Engineer: How does a small protein grip a surface that mixes exposed strand backbone, greasy side chains and scattered charges? That is the problem at this site on a PqqD family peptide modification chaperone from an unclassified Sphingomonas.

The target sequence is: MFVRSPSALWTELDGQFMLMNIENGSYYEMAGIGGAIWQMLETPQSEAELIEAILSRYDVERDQCTRDVRAFLDKLVATHVVTEQPDSAGTTAPPAG

The starting minibinder, 65 residues long, is: MSKRERILEIIEAMERRLENGDTVPEEEYIELYPGDEDGRPYFKEYKPSENLLKKLIKILKKELQ

Structure prediction before any mutation:
């Protein structure tokens, strides 16, 4: 469903993720649950898989977690650091951004 | 790819932007998702100003030592 974009260069420093999108040069910081999501995206993940992993790991309400994960993924896609692909249906074209 | 190699790629990309003048004139950032430590994602974007890129390159080179 969601995968890291090849245009996103990244590293981890002091418990935070530091990213650069080589297409536009923007620098990004992610931490906390956002960093955990980035780390899980080392492999392709569905929205549902991300939500369930966060619920199992953090003491958060399901409804809020669902809204936060959806909105966060929308931001990741909009900034082109992540691409949304169809489930196993084949490779989607370049990042949506 | 190792952490060292990832850091070197970031440095190279930032240095290339500086050399080409492909930067924005002023520092600016936006909180794309204003998270907190207790349960919400944190995500912030910084536009590539000359000052920001120079600062980040310095930090990343120090991490390589």

Analyst: Every structure and outcome here is predicted, and none rests on a measurement. Each mutant of the binder is compared with the reference, meaning the best design so far.

Engineer: Tell me whether the Ile10Leu/Pro41Phe mutant gains or loses predicted affinity for the target.

Analyst: It gains predicted affinity and becomes the reference. In the binder's loop, Pro41 touches target Ile33 and Phe72, whereas phenylalanine also reaches target Ile37, Asp68 and Val69. Neighbouring binder Arg40 gains a backbone hydrogen bond with target Ile33. Leu10, in the binder's first helix, keeps the same partners as isoleucine. Filling a largely hydrophobic pocket is the likely benefit, though the mutations arrive together.

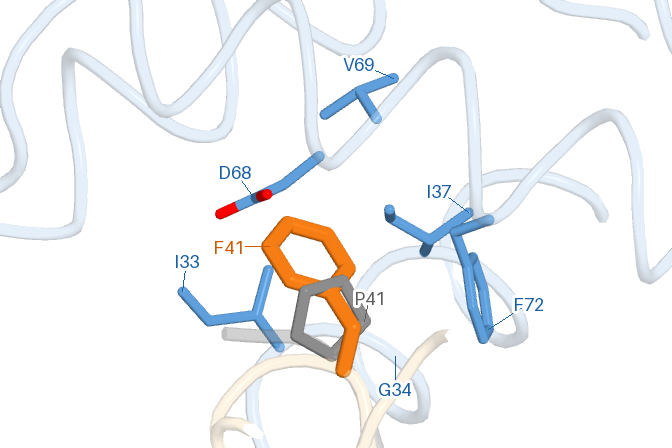
Pro41Phe, with the old side chain in gray, the new one in orange, and target residues including Ile33, Ile37, Val69 and Phe72 in blue. These views use one predicted model apiece and draw its polar contacts as dashes; the text follows the consensus of the predictions, so the two can differ.

Engineer: Is Ala13Met/Arg17Ser expected to be deleterious to binding?

Analyst: Yes, it is predicted to be severely deleterious, so the reference stands. In the binder's first helix, Met13 adds contact with target Ile22. But binder Arg17 lies against target Met20, Asn24 and Gly25 and hydrogen-bonds to the target backbone at Ile22 and Glu23, while serine merely grazes target Tyr27. Serine is probably too short to reach that turn.

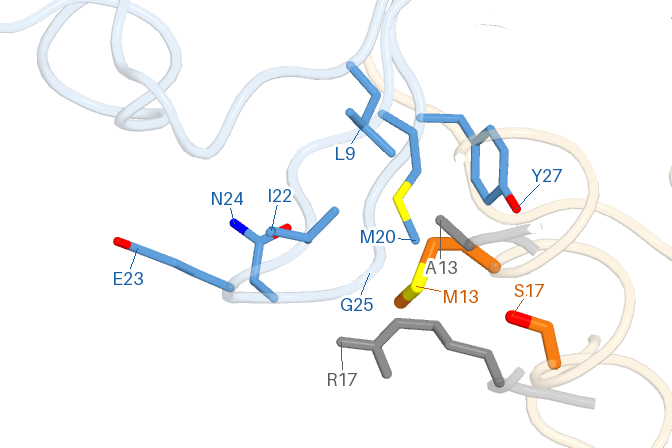
Arg17Ser and Ala13Met beside target Met20, Ile22, Glu23, Asn24, Gly25 and Tyr27.

Engineer: Does Thr23Val/Lys44Ile impair modelled binding?

Analyst: No, it improves modelled binding, and both mutations carry forward. Binder loop position 23 has no lasting target contact either way. Position 44, on the binder's second strand, keeps its backbone hydrogen bond with target Glu29, and binder Arg17 loses its bond to target Glu23. These contacts don't explain the gain, although beta-branched isoleucine may steady the strand.

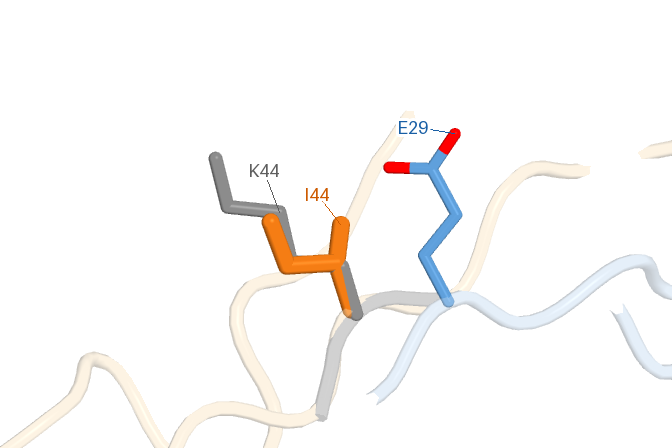
Lys44Ile opposite target Glu29.

Engineer: Is Leu10Ile/Leu32Gln predicted to make the binder stickier?

Analyst: No, it is computed to be less sticky and is set aside. Binder position 10 still touches target Leu9, Trp10 and Thr11. Leu32, in a binder loop, rests against target Tyr28 and Lys75, and glutamine finds no steady partner. Losing that nonpolar contact may be the cost, though binder Arg17 also leaves target Met20.

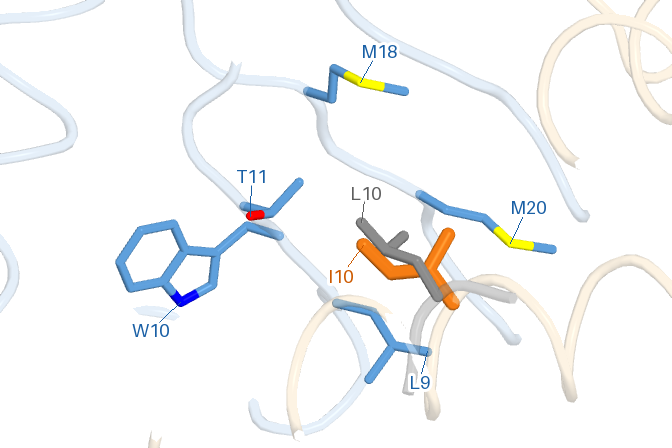
Leu10Ile among target Leu9, Trp10, Thr11, Met18 and Met20.

Engineer: Does Leu32Asp/Arg40Gln/Tyr42Trp/Ile44Glu weaken or strengthen the predicted association?

Analyst: It weakens the predicted association, so the reference stays. In the binder's loop, Trp42 adds contact with target Gln16 and a backbone bond with target Ala31. However, binder Asp32 gives up leucine's contacts, Gln40 drops arginine's hydrogen bond to the target's Asp59 backbone, and binder Glu44 puts negative charge near target Glu29. Any of these could outweigh the additions.

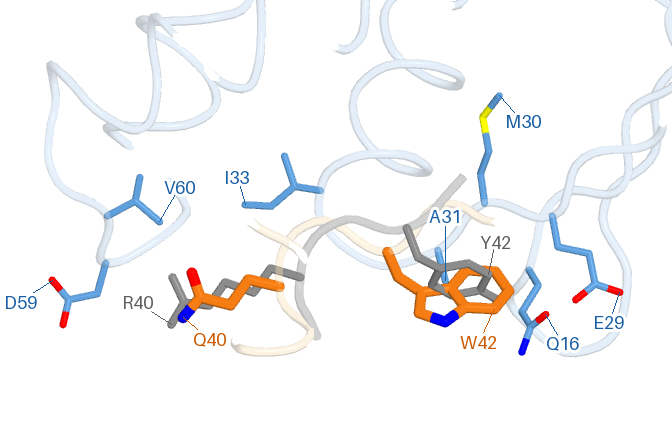
Tyr42Trp and Arg40Gln with target Gln16, Glu29, Ala31, Ile33 and Asp59.

Engineer: Does the Arg40Ala/Leu52Thr mutant gain or lose computed affinity?

Analyst: It loses a great deal of computed affinity and is dropped. In the reference, binder Arg40 engages target Ile33 and Asp59, and Leu52, in the binder's second helix, leans on target Tyr27. The mutant cannot be placed reliably on the target, so its contacts are unknown. Both replacements remove nonpolar surface, which might disturb the interface or the binder's fold.

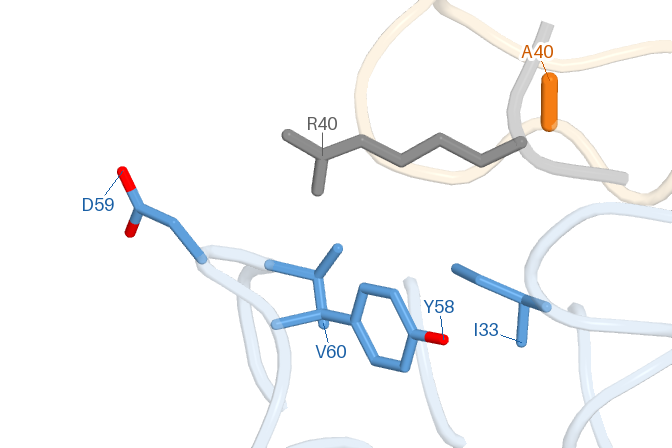
Arg40Ala with target Ile33, Tyr58, Asp59 and Val60.

Engineer: Is Glu28Tyr/Glu31Asp/Tyr33Asn/Tyr42Arg deleterious to predicted binding?

Analyst: No, it is predicted to be advantageous, and all four mutations join the reference. Binder Tyr42 lies against target Glu29, Met30 and Ala31. Arginine instead forms a salt bridge with target Glu29, a hydrogen bond to target Gln16 and a backbone bond with target Ala31. Binder Asn33 surrenders tyrosine's contacts with target Asp68 and Ala71, while binder positions 28 and 31 have no steady partners before or after. Charge pairing plausibly helps, but its share isn't isolated.

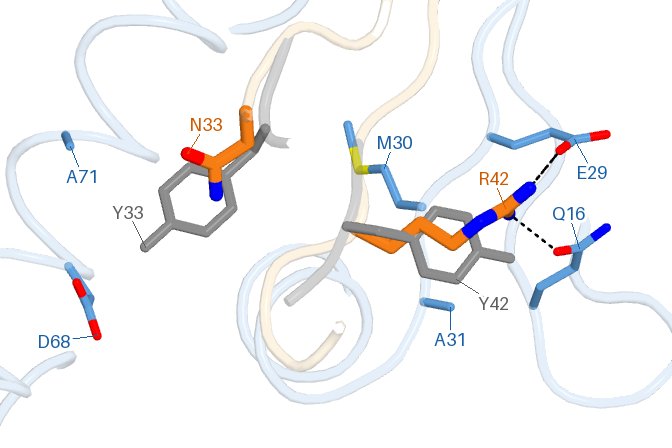
Tyr42Arg and Tyr33Asn with target Gln16, Glu29, Ala31, Asp68 and Ala71.

Engineer: Is Arg17Tyr/Arg40Phe expected to impair binding?

Analyst: Yes, predicted binding is impaired, and neither is kept. Binder Tyr17 retains arginine's hydrogen bond to the target backbone at Asn24 but loses the one at Ile22. Binder Phe40 preserves the backbone bonds with target Ile33 and Gly34, while binder Leu32 slips off target Tyr28. A hydroxyl may replace arginine's several donors poorly, and both mutations remove positive charge facing an acidic target.

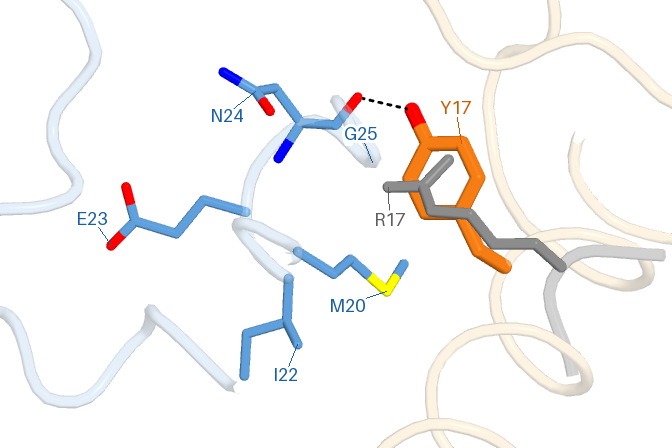
Arg17Tyr beside target Met20, Ile22, Asn24 and Gly25.

Engineer: Does Arg6Phe/Phe43Leu/Tyr46His/Leu60Tyr make the binder stickier in the model?

Analyst: No, it is modelled as far less sticky, and the reference holds. On the binder's second strand, Leu43 loses phenylalanine's contacts with target Tyr28 and Phe72, while binder His46 keeps tyrosine's hydrogen bonds. In the binder's helices, Phe6 trades a hydrogen bond and packing at target Trp10 for contact with target Leu9, and position 60 shifts from target Met18 to Thr11. Lost aromatic packing and a disturbed first helix are both plausible causes.

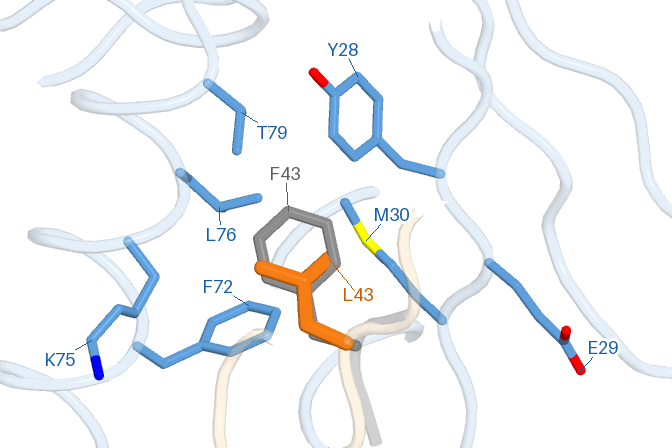
Phe43Leu among target Tyr28, Met30, Phe72, Lys75 and Leu76.

Engineer: Does Leu10Asp/Phe41Trp/Glu45Asp/Leu52Trp weaken or strengthen the computed association?

Analyst: It greatly weakens the computed association and is discarded. No trustworthy arrangement of the complex emerges, so only the old contacts offer clues. Binder Asp10 puts charge where leucine covers target Leu9, Trp10 and Thr11. Binder Asp45 may fall short of glutamate's hydrogen bonds to target Ser26 and Tyr28, and either tryptophan could crowd its site.

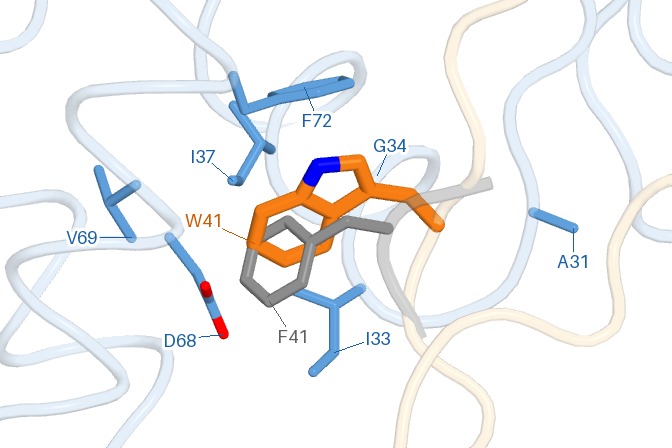
Phe41Trp with target Ile33, Ile37, Asp68, Val69 and Phe72.

Engineer: Tell me whether Phe41Ile/Tyr46Trp is expected to gain or lose affinity.

Analyst: Its expected affinity falls sharply, leaving the reference unchanged. Binder Ile41 still touches target Ile33, Asp68 and Phe72 but misses Ile37 and Val69, and binder Arg40 loses its bond with target Gly34. Binder Trp46 keeps tyrosine's interactions with target Tyr27 and Glu29, although binder Leu52 parts from that Tyr27. I infer that the pocket needs reach as well as hydrophobicity, but tryptophan may contribute to the loss.

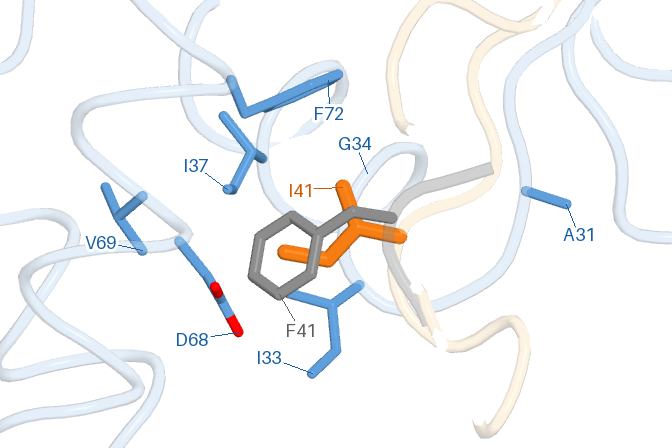
Phe41Ile with target Ile33, Gly34, Ile37, Val69 and Phe72.

Engineer: Is Arg40Leu/Ile44Lys deleterious to modelled binding?

Analyst: Yes, modelled binding suffers badly, so neither carries forward. Binder Leu40 holds on to target Ile33 but loses the backbone bond with target Gly34. Binder Lys44 keeps its backbone pairing with target Glu29, yet binder Arg42 loses its salt bridge to that glutamate. These side chains may matter mainly by shaping the loop and strand.

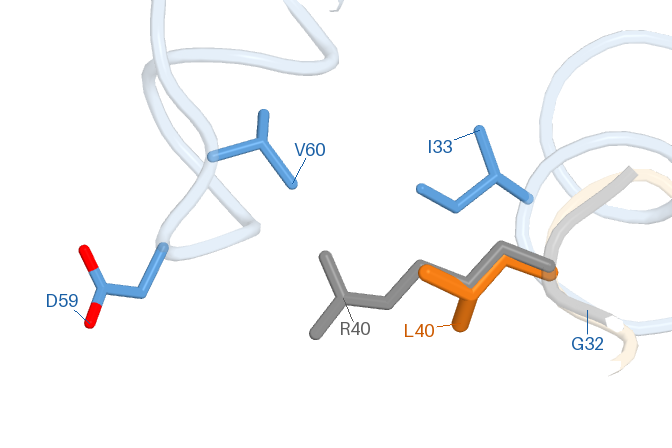
Arg40Leu near target Gly32, Ile33, Asp59 and Val60.

Engineer: Does Ala13Trp/Glu45Tyr impair predicted binding?

Analyst: Yes, predicted binding is heavily impaired, and the reference remains. On the binder's strand, Tyr45 still lies against target Ser26 and Tyr28 but lacks glutamate's hydrogen bonds to them. Binder Trp13 adds target Leu9 and Ile22 to alanine's contact with target Met20, while binder Arg17 switches a hydrogen bond from target Asn24 to Gly25. Extra bulk apparently fails to repay the lost polar bonds and may itself displace the helix.

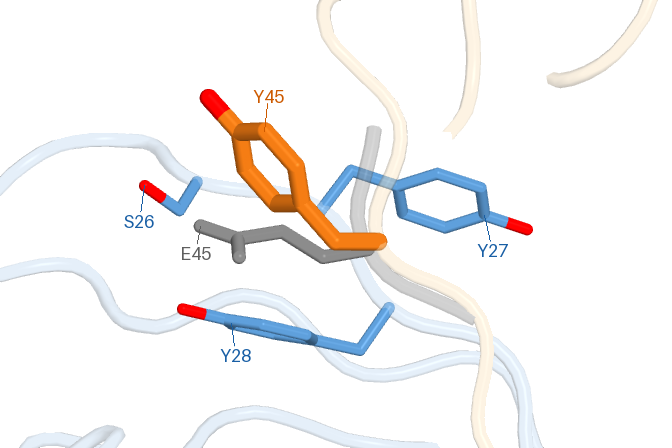
Glu45Tyr opposite target Ser26, Tyr27 and Tyr28.

Engineer: Is Ile59Lys/Glu63Met computed to make the binder stickier?

Analyst: No, the prediction is much less sticky, and it is set aside. In the binder's second helix, Ile59 only brushes target Leu13, whereas lysine forms a salt bridge with target Asp14. Binder Glu63 rests on target Leu13, while methionine just skims target Thr11, Glu12 and Leu13. Binder Leu32 also loses its backbone bond to target Lys75. These modest changes don't readily explain so large a loss.

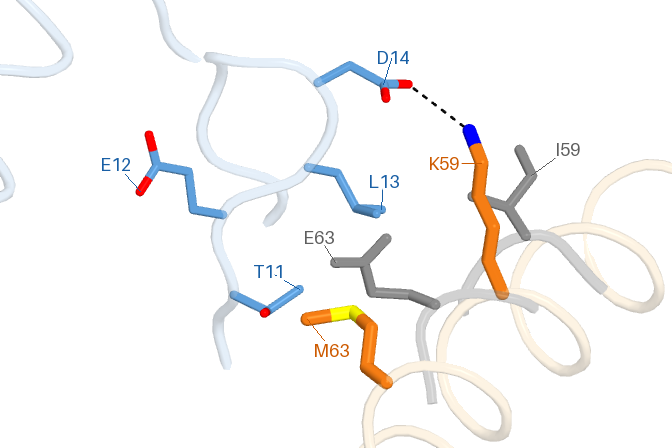
Glu63Met and Ile59Lys beside target Thr11, Glu12, Leu13 and Asp14.

Engineer: Does Ala13Ile/Met14Trp weaken or strengthen the modelled association?

Analyst: It weakens the modelled association greatly and is not kept. Both original residues touch target Met20. Binder Ile13 meets target Ile22 instead, while binder Trp14 keeps that methionine and adds target Tyr27. Nearby, binder Leu10 leaves target Trp10 and Thr11 for Met20, suggesting that the larger side chains push the first helix out of position.

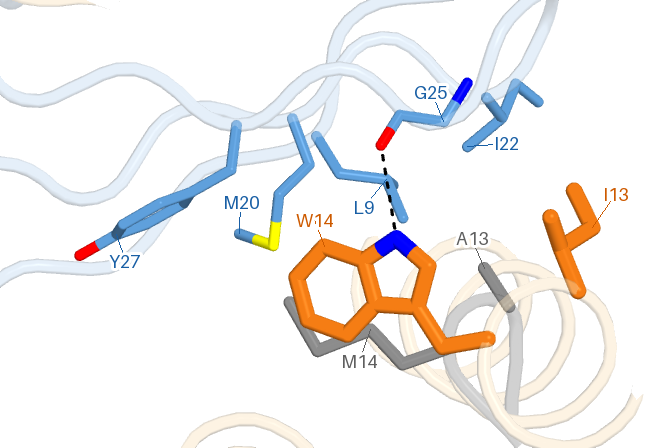
Met14Trp and Ala13Ile with target Leu9, Met20, Ile22 and Tyr27.

Engineer: Does Glu9Lys/Phe41Pro gain or lose predicted affinity?

Analyst: It loses predicted affinity by a wide margin, so the reference stands. In the binder's first helix, Lys9 touches target Leu9 as glutamate does. Binder Pro41 no longer reaches target Ile37 or Val69, and binder Arg40 loses its backbone bonds with target Ile33 and Gly34. This mirrors the earlier gain with phenylalanine, though the charge reversal could also matter.

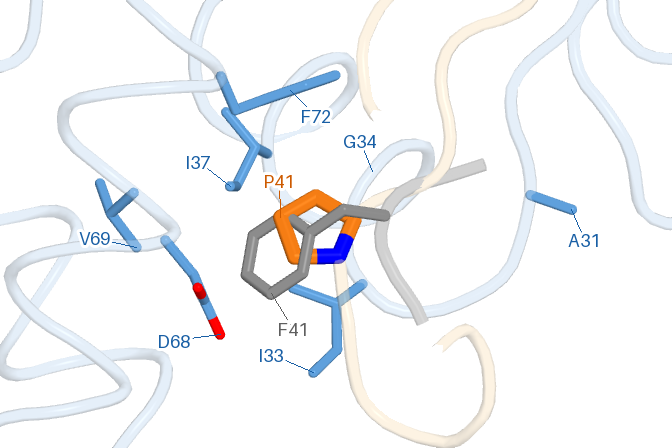
Phe41Pro with target Ile33, Gly34, Ile37, Val69 and Phe72.

Engineer: Which design comes out best overall?

Analyst: The one carrying Ile10Leu/Thr23Val/Glu28Tyr/Glu31Asp/Tyr33Asn/Pro41Phe/Tyr42Arg/Lys44Ile. Its predicted binding is far better than the starting design's, and its interface is modelled with confidence.

Its sequence is: MSKRERILELIEAMERRLENGDVVPEEYYIDLNPGDEDGRFRFIEYKPSENLLKKLIKILKKELQ

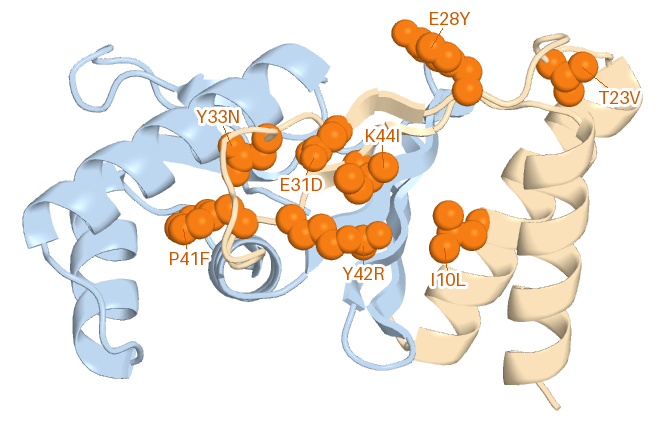
The whole final complex, with the target in pale blue, the binder in pale orange and side chains that differ from the start as orange spheres.

Engineer: What does this target want from a binder?

Analyst: The predictions favor a loop and strand, binder positions 40 to 46, that pair with the target's backbone and supply fitted side chains. Binder Phe41 reaches the pocket at target Ile37 and Val69, and binder Phe43 meets target Tyr28 and Phe72. Around them, the preferred binder residues are Arg42 for target Glu29, Glu45 for target Ser26 and Tyr28, and Tyr46 along target Tyr27, with binder Arg40 and Ile44 perhaps holding the shape.

Elsewhere on the binder, they favor nonpolar Leu10 and Leu32, a small Ala13, and Arg17 donating hydrogen bonds to the target's turn. They disfavor bulk at binder positions 13 and 14, smaller residues at 41 or 43, polar ones at 32, and charge at 10 or 44. Because every mutant combines changes, each preference remains an inference.